Substitutions in an antibody Fv designed against a DUF3263 domain-containing protein

The target is a DUF3263 domain-containing protein from Cytophagales.

Target sequence: MVVSKNIEQSLRERLAQTEGGIKAAAALGGISERAAQKIMRFENVTQPTYDAFINGLDRLELAELQRRQENERKAVSKSLVA

Starting Fv, with the heavy chain (HC) and light chain (LC) each numbered sequentially: VH: EVQLQESGPSLVKPSQTLSLTCSVTGDVLLVPNLSWIRKFPGNKLEYMGYIDVRGSTGYHPSLKSRISITRDTSKNQHYLQLSSVTTEDTATYYCANRTFYYWGEGTLVTVSA VL: DIVLTQSPATLSVTPGDSVSLSCRASQSISTSLHWYQQKSHESPRLLIKYATTRLSGIPSRFSGSGSGTDFTLSINSVETEDFGMYFCQQRFGELTTFGGGTKLEIK

Predicted starting complex, target first:
Amino acid sequence: MVVSKNIEQSLRERLAQTEGGIKAAAALGGISERAAQKIMRFENVTQPTYDAFINGLDRLELAELQRRQENERKAVSKSLVA
Amino acid sequence: EVQLQESGPSLVKPSQTLSLTCSVTGDVLLVPNLSWIRKFPGNKLEYMGYIDVRGSTGYHPSLKSRISITRDTSKNQHYLQLSSVTTEDTATYYCANRTFYYWGEGTLVTVSA
Amino acid sequence: DIVLTQSPATLSVTPGDSVSLSCRASQSISTSLHWYQQKSHESPRLLIKYATTRLSGIPSRFSGSGSGTDFTLSINSVETEDFGMYFCQQRFGELTTFGGGTKLEIK
């Protein structure tokens, strides 16, 4: 599979919005950081490897979203008590 | 280990809106994206659409005018709404994760007067 | 827009027989073809991903082959628990689609 410029731009934007970045996405997808770097450099990878990275990024985004929502809930509770 | 469970009314009248909930429990990070699939009488499967972790949706073209998939990530719930139903919408409705490893049990919805 | 055509619609076999189920795509989908089993009163179960990769826990009598437009699921020596519906699915397009299914039933 060849990663297109449009897909690469979207991935860079998504990763930039995460705190964990490429390393965390690779870990959650069960692929090596080297394989993830290949994806980000537009190198040829297999479709399963690409799909695993995307799944890892999806999981990372959900984890960070849930953490942000919990922090906002705690902040509101603290404000109401104070 | 993660569990998906569909819920909602089992009987809906024609012209009404079918509303279903998919609840995700357990290791919820295994289901960052969610799809809805239905199985008609006669064992035909139709992929209805998805919602991803970013809130982006994609819908089957035949359903685009009538379908809405939404989510509440704080509750780990996803919602399906299908408007203007007819008897042809009678089916078992499933939710599943993006890789289709985890499926809900399915819920039969009958559209009848 | 990607139509998957499964054939035959029904296979009637005796346990121990070996069978092949066909799935044909209306356009090339490379290896982005996945196979599911659905038994009566159960949810679908993923058997084979990416045309040939058997999931952990799936018996070795199941195998997948093909690429492009023509794909095959093979079951060597069908067992009684194998009867049910089999579906192919493509994930090449923006929206996934399923084939019409093949029913594997006891003769």

All structures and outcomes here are computed predictions, and none is a laboratory measurement.

Step 1. If HC P32->A and HC N33->H are tested together, the variant should come out behind the parent, which is the best design so far and here the starting Fv. In CDR-H1, HC P32 rests against helical target residues D58, R59 and L62, and HC N33 hydrogen-bonds to target D58. Alanine offers less packing surface and histidine changes the hydrogen-bond geometry, so either may contribute. The variant cannot be placed reliably on the target and is dropped.

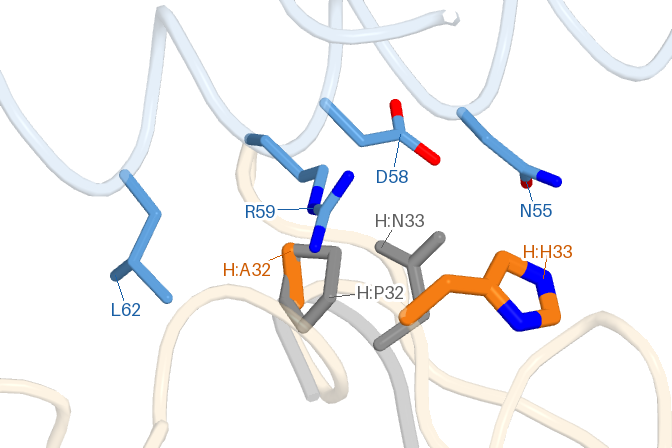
HC P32->A and HC N33->H near target N55, D58, R59 and L62, with old side chains gray, new ones orange and target residues blue. In every panel, a dashed line is a polar contact in that particular model; the text goes by what most predictions agree on, which may be fewer bonds.

Step 2. With HC L29->A and HC R54->K, the binder is predicted to bind much less tightly. HC L29 in CDR-H1 covers target L62 and A63, a nonpolar patch that alanine is probably too short to fill. HC R54 in CDR-H2 lies against target E61 and the like-charged target R14, and lysine keeps its charge but alters its reach. No dependable binding mode emerges, and the parent stays.

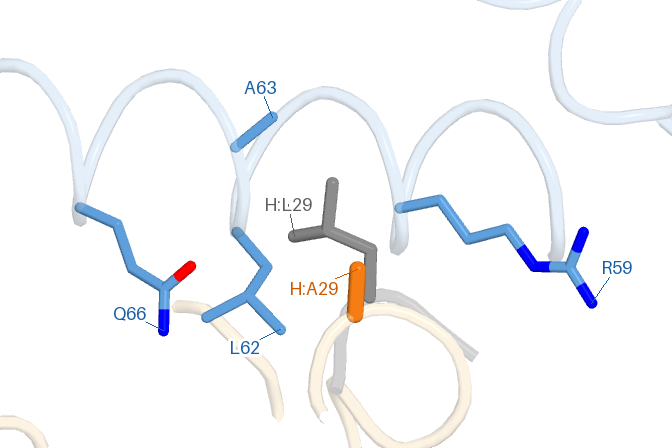
HC L29->A, overlaid on the parent's pose, with target R59, L62, A63 and Q66.

Step 3. Here is what HC G58->S and HC R98->M do to this binder: they lower its predicted affinity. HC G58 in CDR-H2 has no stable target contact, whereas HC R98 in CDR-H3 forms a salt bridge with target D58. Neutral methionine cannot form that bridge, making it the likelier cause, although the variant's position on the target is uncertain. Neither substitution is kept.

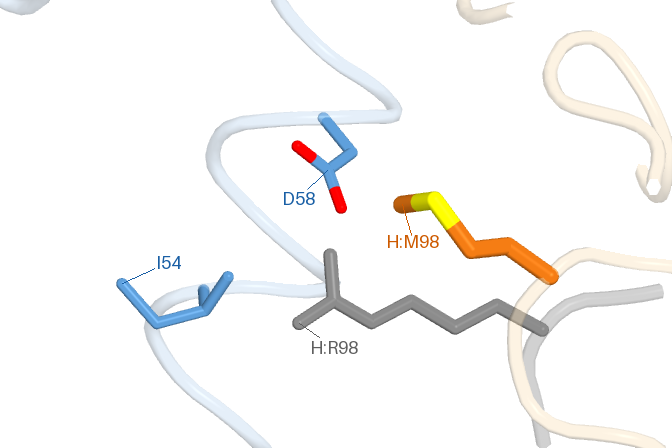
HC R98->M, overlaid on the parent's pose, with target I54 and D58.

Step 4. As long as HC V28->L and HC N33->T are both included, the binder is expected to underperform the parent. HC V28 in CDR-H1 only grazes target L62 and Q66, and HC N33 hydrogen-bonds to target D58. Leucine adds bulk, while threonine is shorter than asparagine but can still donate a hydrogen bond. The variant has no reliable pose to show which matters, and it is set aside.

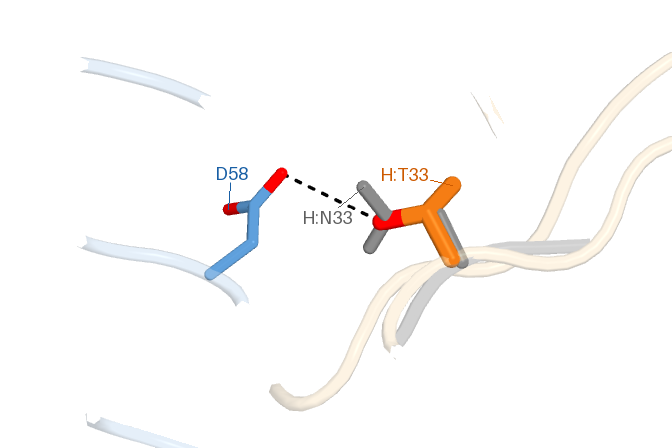
HC N33->T beside target D58.

Step 5. The predicted outcome of HC L29->M and LC Y50->H for target engagement is a large loss. LC Y50 in CDR-L2 lies against target P48 and D51 and hydrogen-bonds to the latter, which a smaller histidine may fail to reach. Methionine replaces the branched leucine over target L62 and A63 with a more flexible chain. Either could matter, since the new contacts cannot be modelled with confidence. The parent is retained.

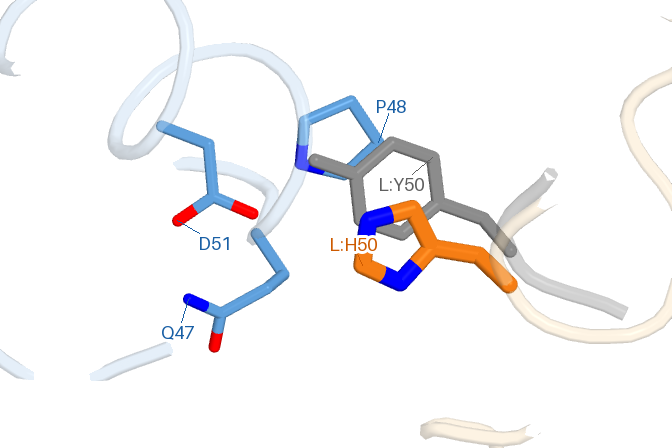
LC Y50->H, overlaid on the parent's pose, with target Q47, P48 and D51.

Step 6. If HC T99->F and LC T96->P are tested together, the variant should come out ahead of the parent. HC T99 in CDR-H3 makes no lasting contact, but phenylalanine reaches the target helix and lies against D51 and N55. LC position 96 in CDR-L3 has no stable contact before or after. The added ring surface is the likelier source of the gain, though proline could help by stiffening its loop. Both substitutions enter the parent.

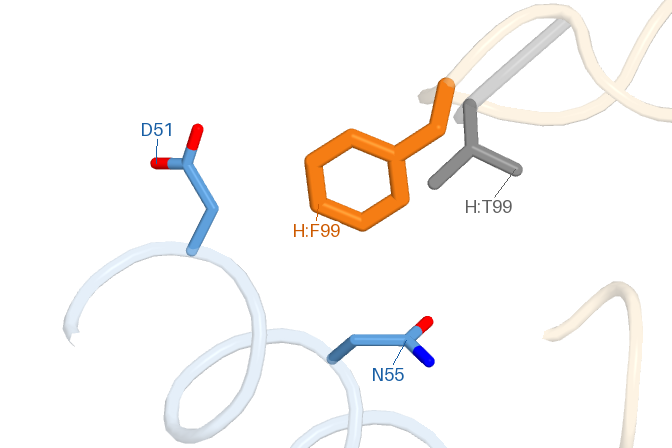
HC T99->F with target D51 and N55.

Step 7. With HC L29->A and HC R54->E, the binder is predicted to bind far less tightly. In the current parent, HC L29 covers target L62 and A63 and makes a backbone hydrogen bond to target R59, while HC R54 forms a salt bridge with target E61. Glutamate would remove the like-charge pairing with target R14 but create another with target E61. No credible pose is found, and the variant is discarded. Steps 2 and 7 share the alanine, so neither isolates the role of HC R54.

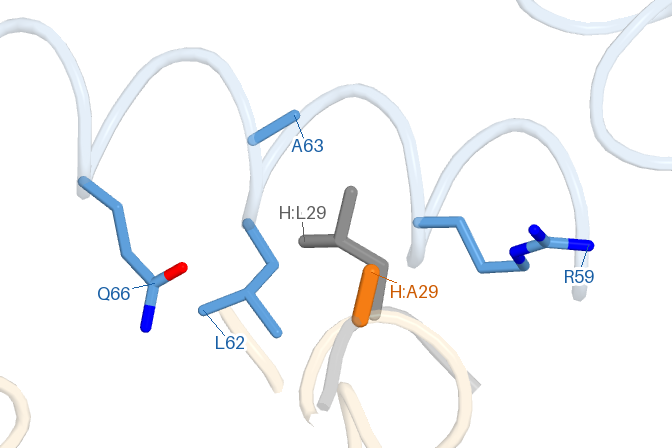
HC L29->A, superposed on the parent's pose, with target R59, L62, A63 and Q66.

Step 8. Here is what HC V53->Y and LC Y50->N do to this binder: they sharply lower its predicted affinity. HC V53 in CDR-H2 fits against target D58, E61 and L62, where tyrosine may be too large. Asparagine at LC position 50 gives up the ring that meets target P48 and D51. The binding mode is unresolved, but the result agrees with step 5 in suggesting a preference for LC Y50. The parent stands.

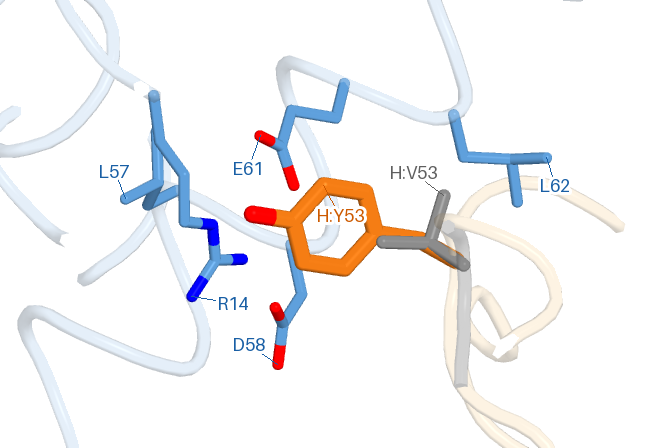
HC V53->Y, overlaid on the parent's pose, with target R14, L57, D58, E61 and L62.

Step 9. As long as HC L30->W and HC F99->G are included, the binder is expected to fall well short of the parent. HC L30 in CDR-H1 only brushes target R59, and tryptophan may crowd that spot. Glycine removes the ring lying on target D51 and N55 and may loosen CDR-H3. The model cannot settle on a placement, and the pair is not adopted.

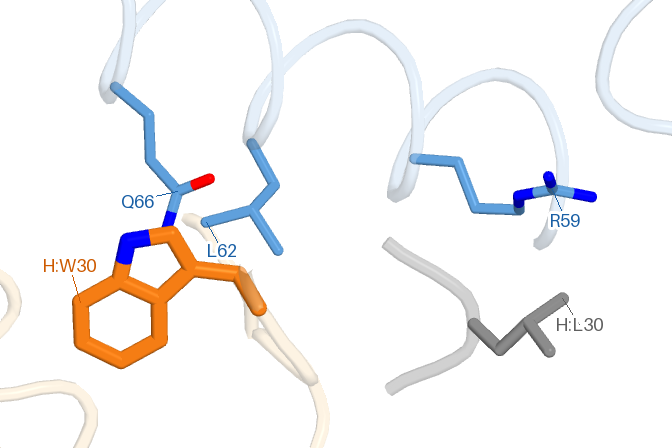
HC L30->W, overlaid on the parent's pose, with target R59, L62 and Q66.

Step 10. The predicted outcome of HC N33->T and LC S30->D for target engagement is an improvement. Threonine only skims target D58, to which asparagine hydrogen-bonds, and LC position 30 in CDR-L1 has no stable contact in either form. The gains lie elsewhere: LC Y50 now meets target Q47, and LC R91 in CDR-L3 forms a salt bridge with target D51. This suggests a small resettling of the interface. Both substitutions are carried forward, so the threonine seen in step 4 is acceptable with a different partner and parent.

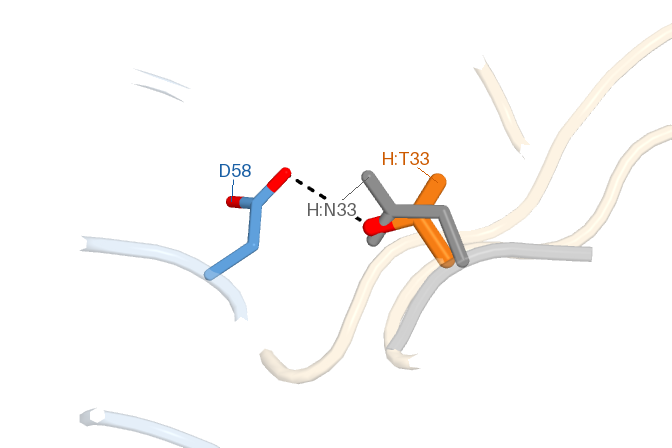
HC N33->T next to target D58.

Step 11. If HC D52->T and HC G58->S are tested together, the variant should rank above the parent. Neither CDR-H2 position holds a target contact before or after, so the effect is probably indirect, perhaps through loop shape. HC R54 leaves the like-charged target R14 and hydrogen-bonds to target Q17, and HC R98 gains packing against target I54. Framework residue HC T73 loses a backbone hydrogen bond to target Q66. Both substitutions are kept, and tolerance of the serine points further to HC R98->M as the problem in step 3.

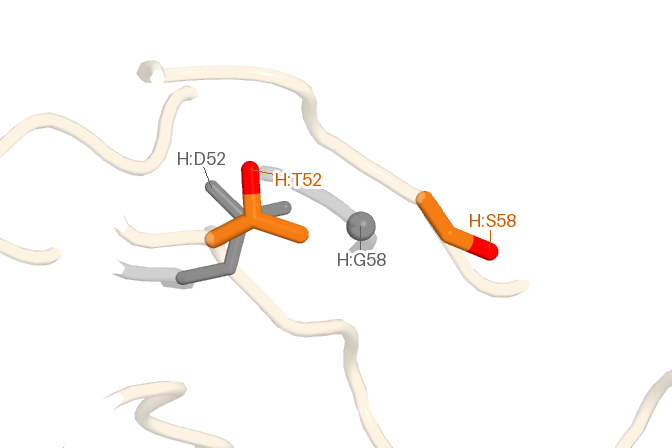
HC D52->T and HC G58->S, with no target residue close enough to be drawn.

Step 12. With HC R98->M and HC F99->P, the binder is predicted to bind less tightly. The salt bridge from HC R98 to target D58 disappears, as does the packing of HC F99 on target D51, I54 and N55. Both replacements make only glancing contact with target N55. The hydrogen bond from HC T33 to target D58, present in this parent, is also lost, along with the salt bridge of LC R91. CDR-H3 thus seems to support its neighbors' contacts as well as its own. The parent is unchanged.

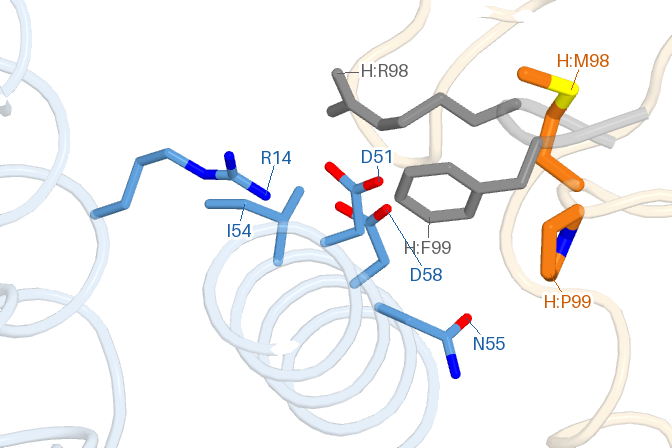
HC R98->M and HC F99->P with target R14, D51, I54, N55 and D58.

Step 13. Here is what LC S32->H and LC R91->F do to this binder: they greatly reduce its predicted affinity. In CDR-L1, histidine hydrogen-bonds to target Q47, which serine scarcely reaches. Phenylalanine also leans on target Q47, but the salt bridge from LC R91 to target D51 is gone. The new contacts apparently do not make up for that charge pair, and the variant is dropped.

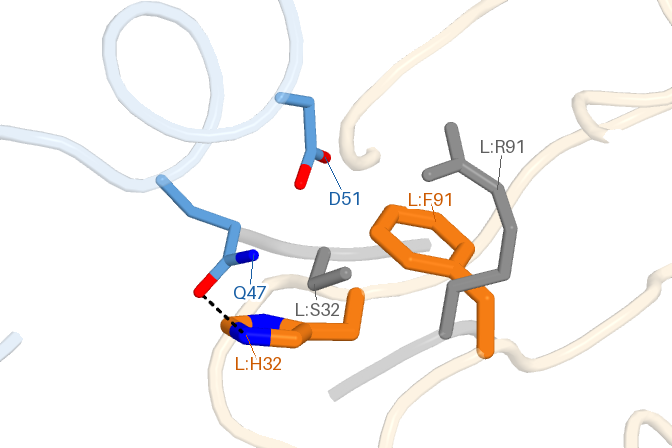
LC R91->F and LC S32->H with target Q47 and D51.

Step 14. As long as HC P32->W and HC T33->Y are included, the binder is expected to trail the parent by a wide margin. Tryptophan meets the same target residues as proline, namely D58, R59 and L62, while tyrosine touches target D58 without threonine's hydrogen bond. HC L29 loses its backbone hydrogen bond to target R59, and HC R54 approaches the like-charged target R68. The two large rings may push CDR-H1 out of position. Neither is retained.

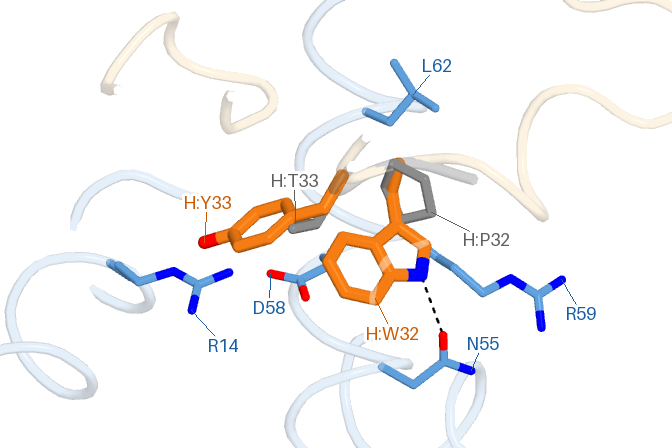
HC P32->W and HC T33->Y with target R14, N55, D58, R59 and L62.

Step 15. The predicted outcome of HC P32->K and HC F99->S for target engagement is a large loss. Lysine replaces a compact, rigid ring and puts a positive charge near target R59, although target D58 is also close. Serine is too small to cover target D51, I54 and N55 as phenylalanine does. With no trustworthy pose, the two effects cannot be separated. The parent stays.

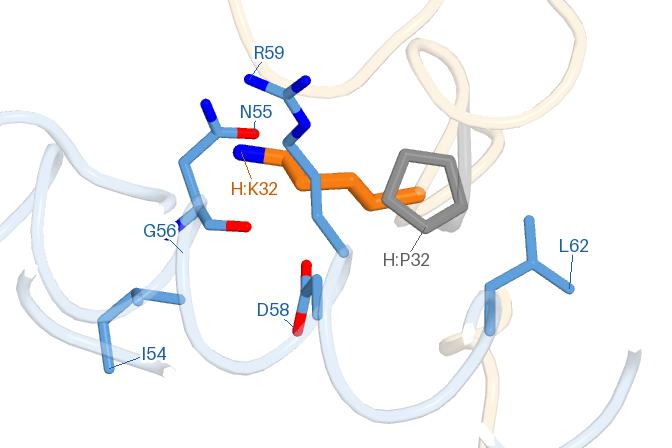
HC P32->K, overlaid on the parent's pose, with target I54, N55, G56, D58, R59 and L62.

Step 16. If HC L29->Y and HC F99->M are tested together, the variant should come out behind the parent. Tyrosine still covers target L62 and A63 and adds a hydrogen bond to target Q66, but the backbone hydrogen bond to target R59 is lost. Methionine keeps contact with target D51 while giving up target I54 and N55. These losses seem to outweigh the added contacts, and the pair is not kept.

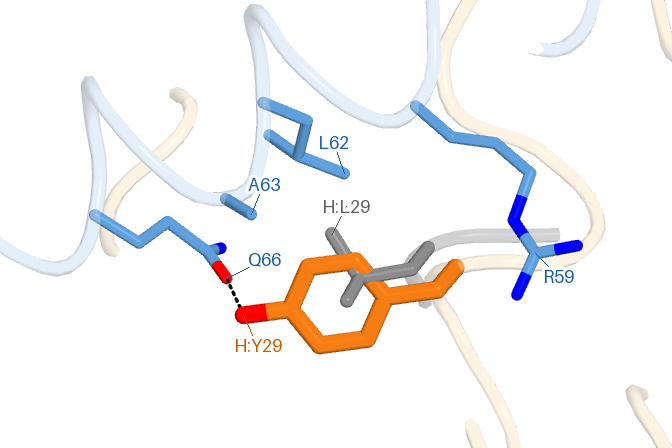
HC L29->Y with target R59, L62, A63 and Q66.

The best design overall comes from step 11 and carries HC N33->T, HC D52->T, HC G58->S, HC T99->F, LC S30->D and LC T96->P. It is predicted to bind far better than the starting Fv, and its interface is modelled with confidence.

Final sequence: VH: EVQLQESGPSLVKPSQTLSLTCSVTGDVLLVPTLSWIRKFPGNKLEYMGYITVRGSTSYHPSLKSRISITRDTSKNQHYLQLSSVTTEDTATYYCANRFFYYWGEGTLVTVSA VL: DIVLTQSPATLSVTPGDSVSLSCRASQSIDTSLHWYQQKSHESPRLLIKYATTRLSGIPSRFSGSGSGTDFTLSINSVETEDFGMYFCQQRFGELPTFGGGTKLEIK

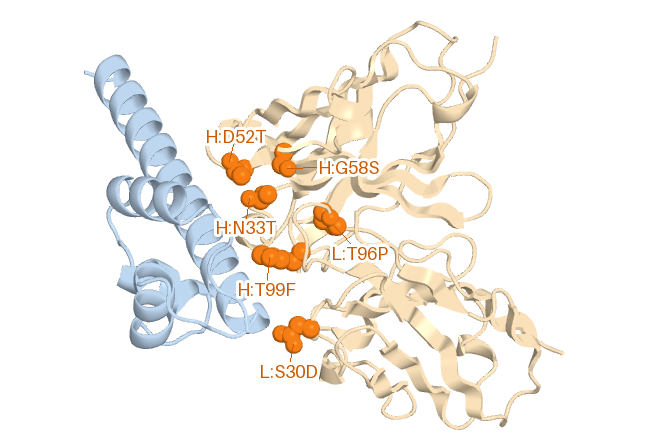
The final complex, with the target pale blue, the binder pale orange and side chains that differ from the start as orange spheres.

The predictions favor a binder that follows the target's helical surface from Q47 to L65 and pairs its acidic residues with arginines: LC R91 with target D51, HC R98 with target D58 and HC R54 with target E61. Hydrogen bonds from LC Y50 to target D51 and from HC T33 to target D58 reinforce these pairs. Aromatic rings suit HC position 99, over target D51, I54 and N55, and LC position 50, against target Q47 and P48. Around target L62, the preference is for the modest nonpolar side chains of HC L29, HC P32 and HC V53.

Because every substitution was made in a pair, these single-position preferences are inferences. The predictions disfavor removing the arginine charges, replacing either aromatic ring, shortening HC L29, exchanging HC P32 or placing large rings at HC positions 32, 33 and 53. They also suggest that positions without direct contacts are worth varying, since these can help neighboring residues settle against the target.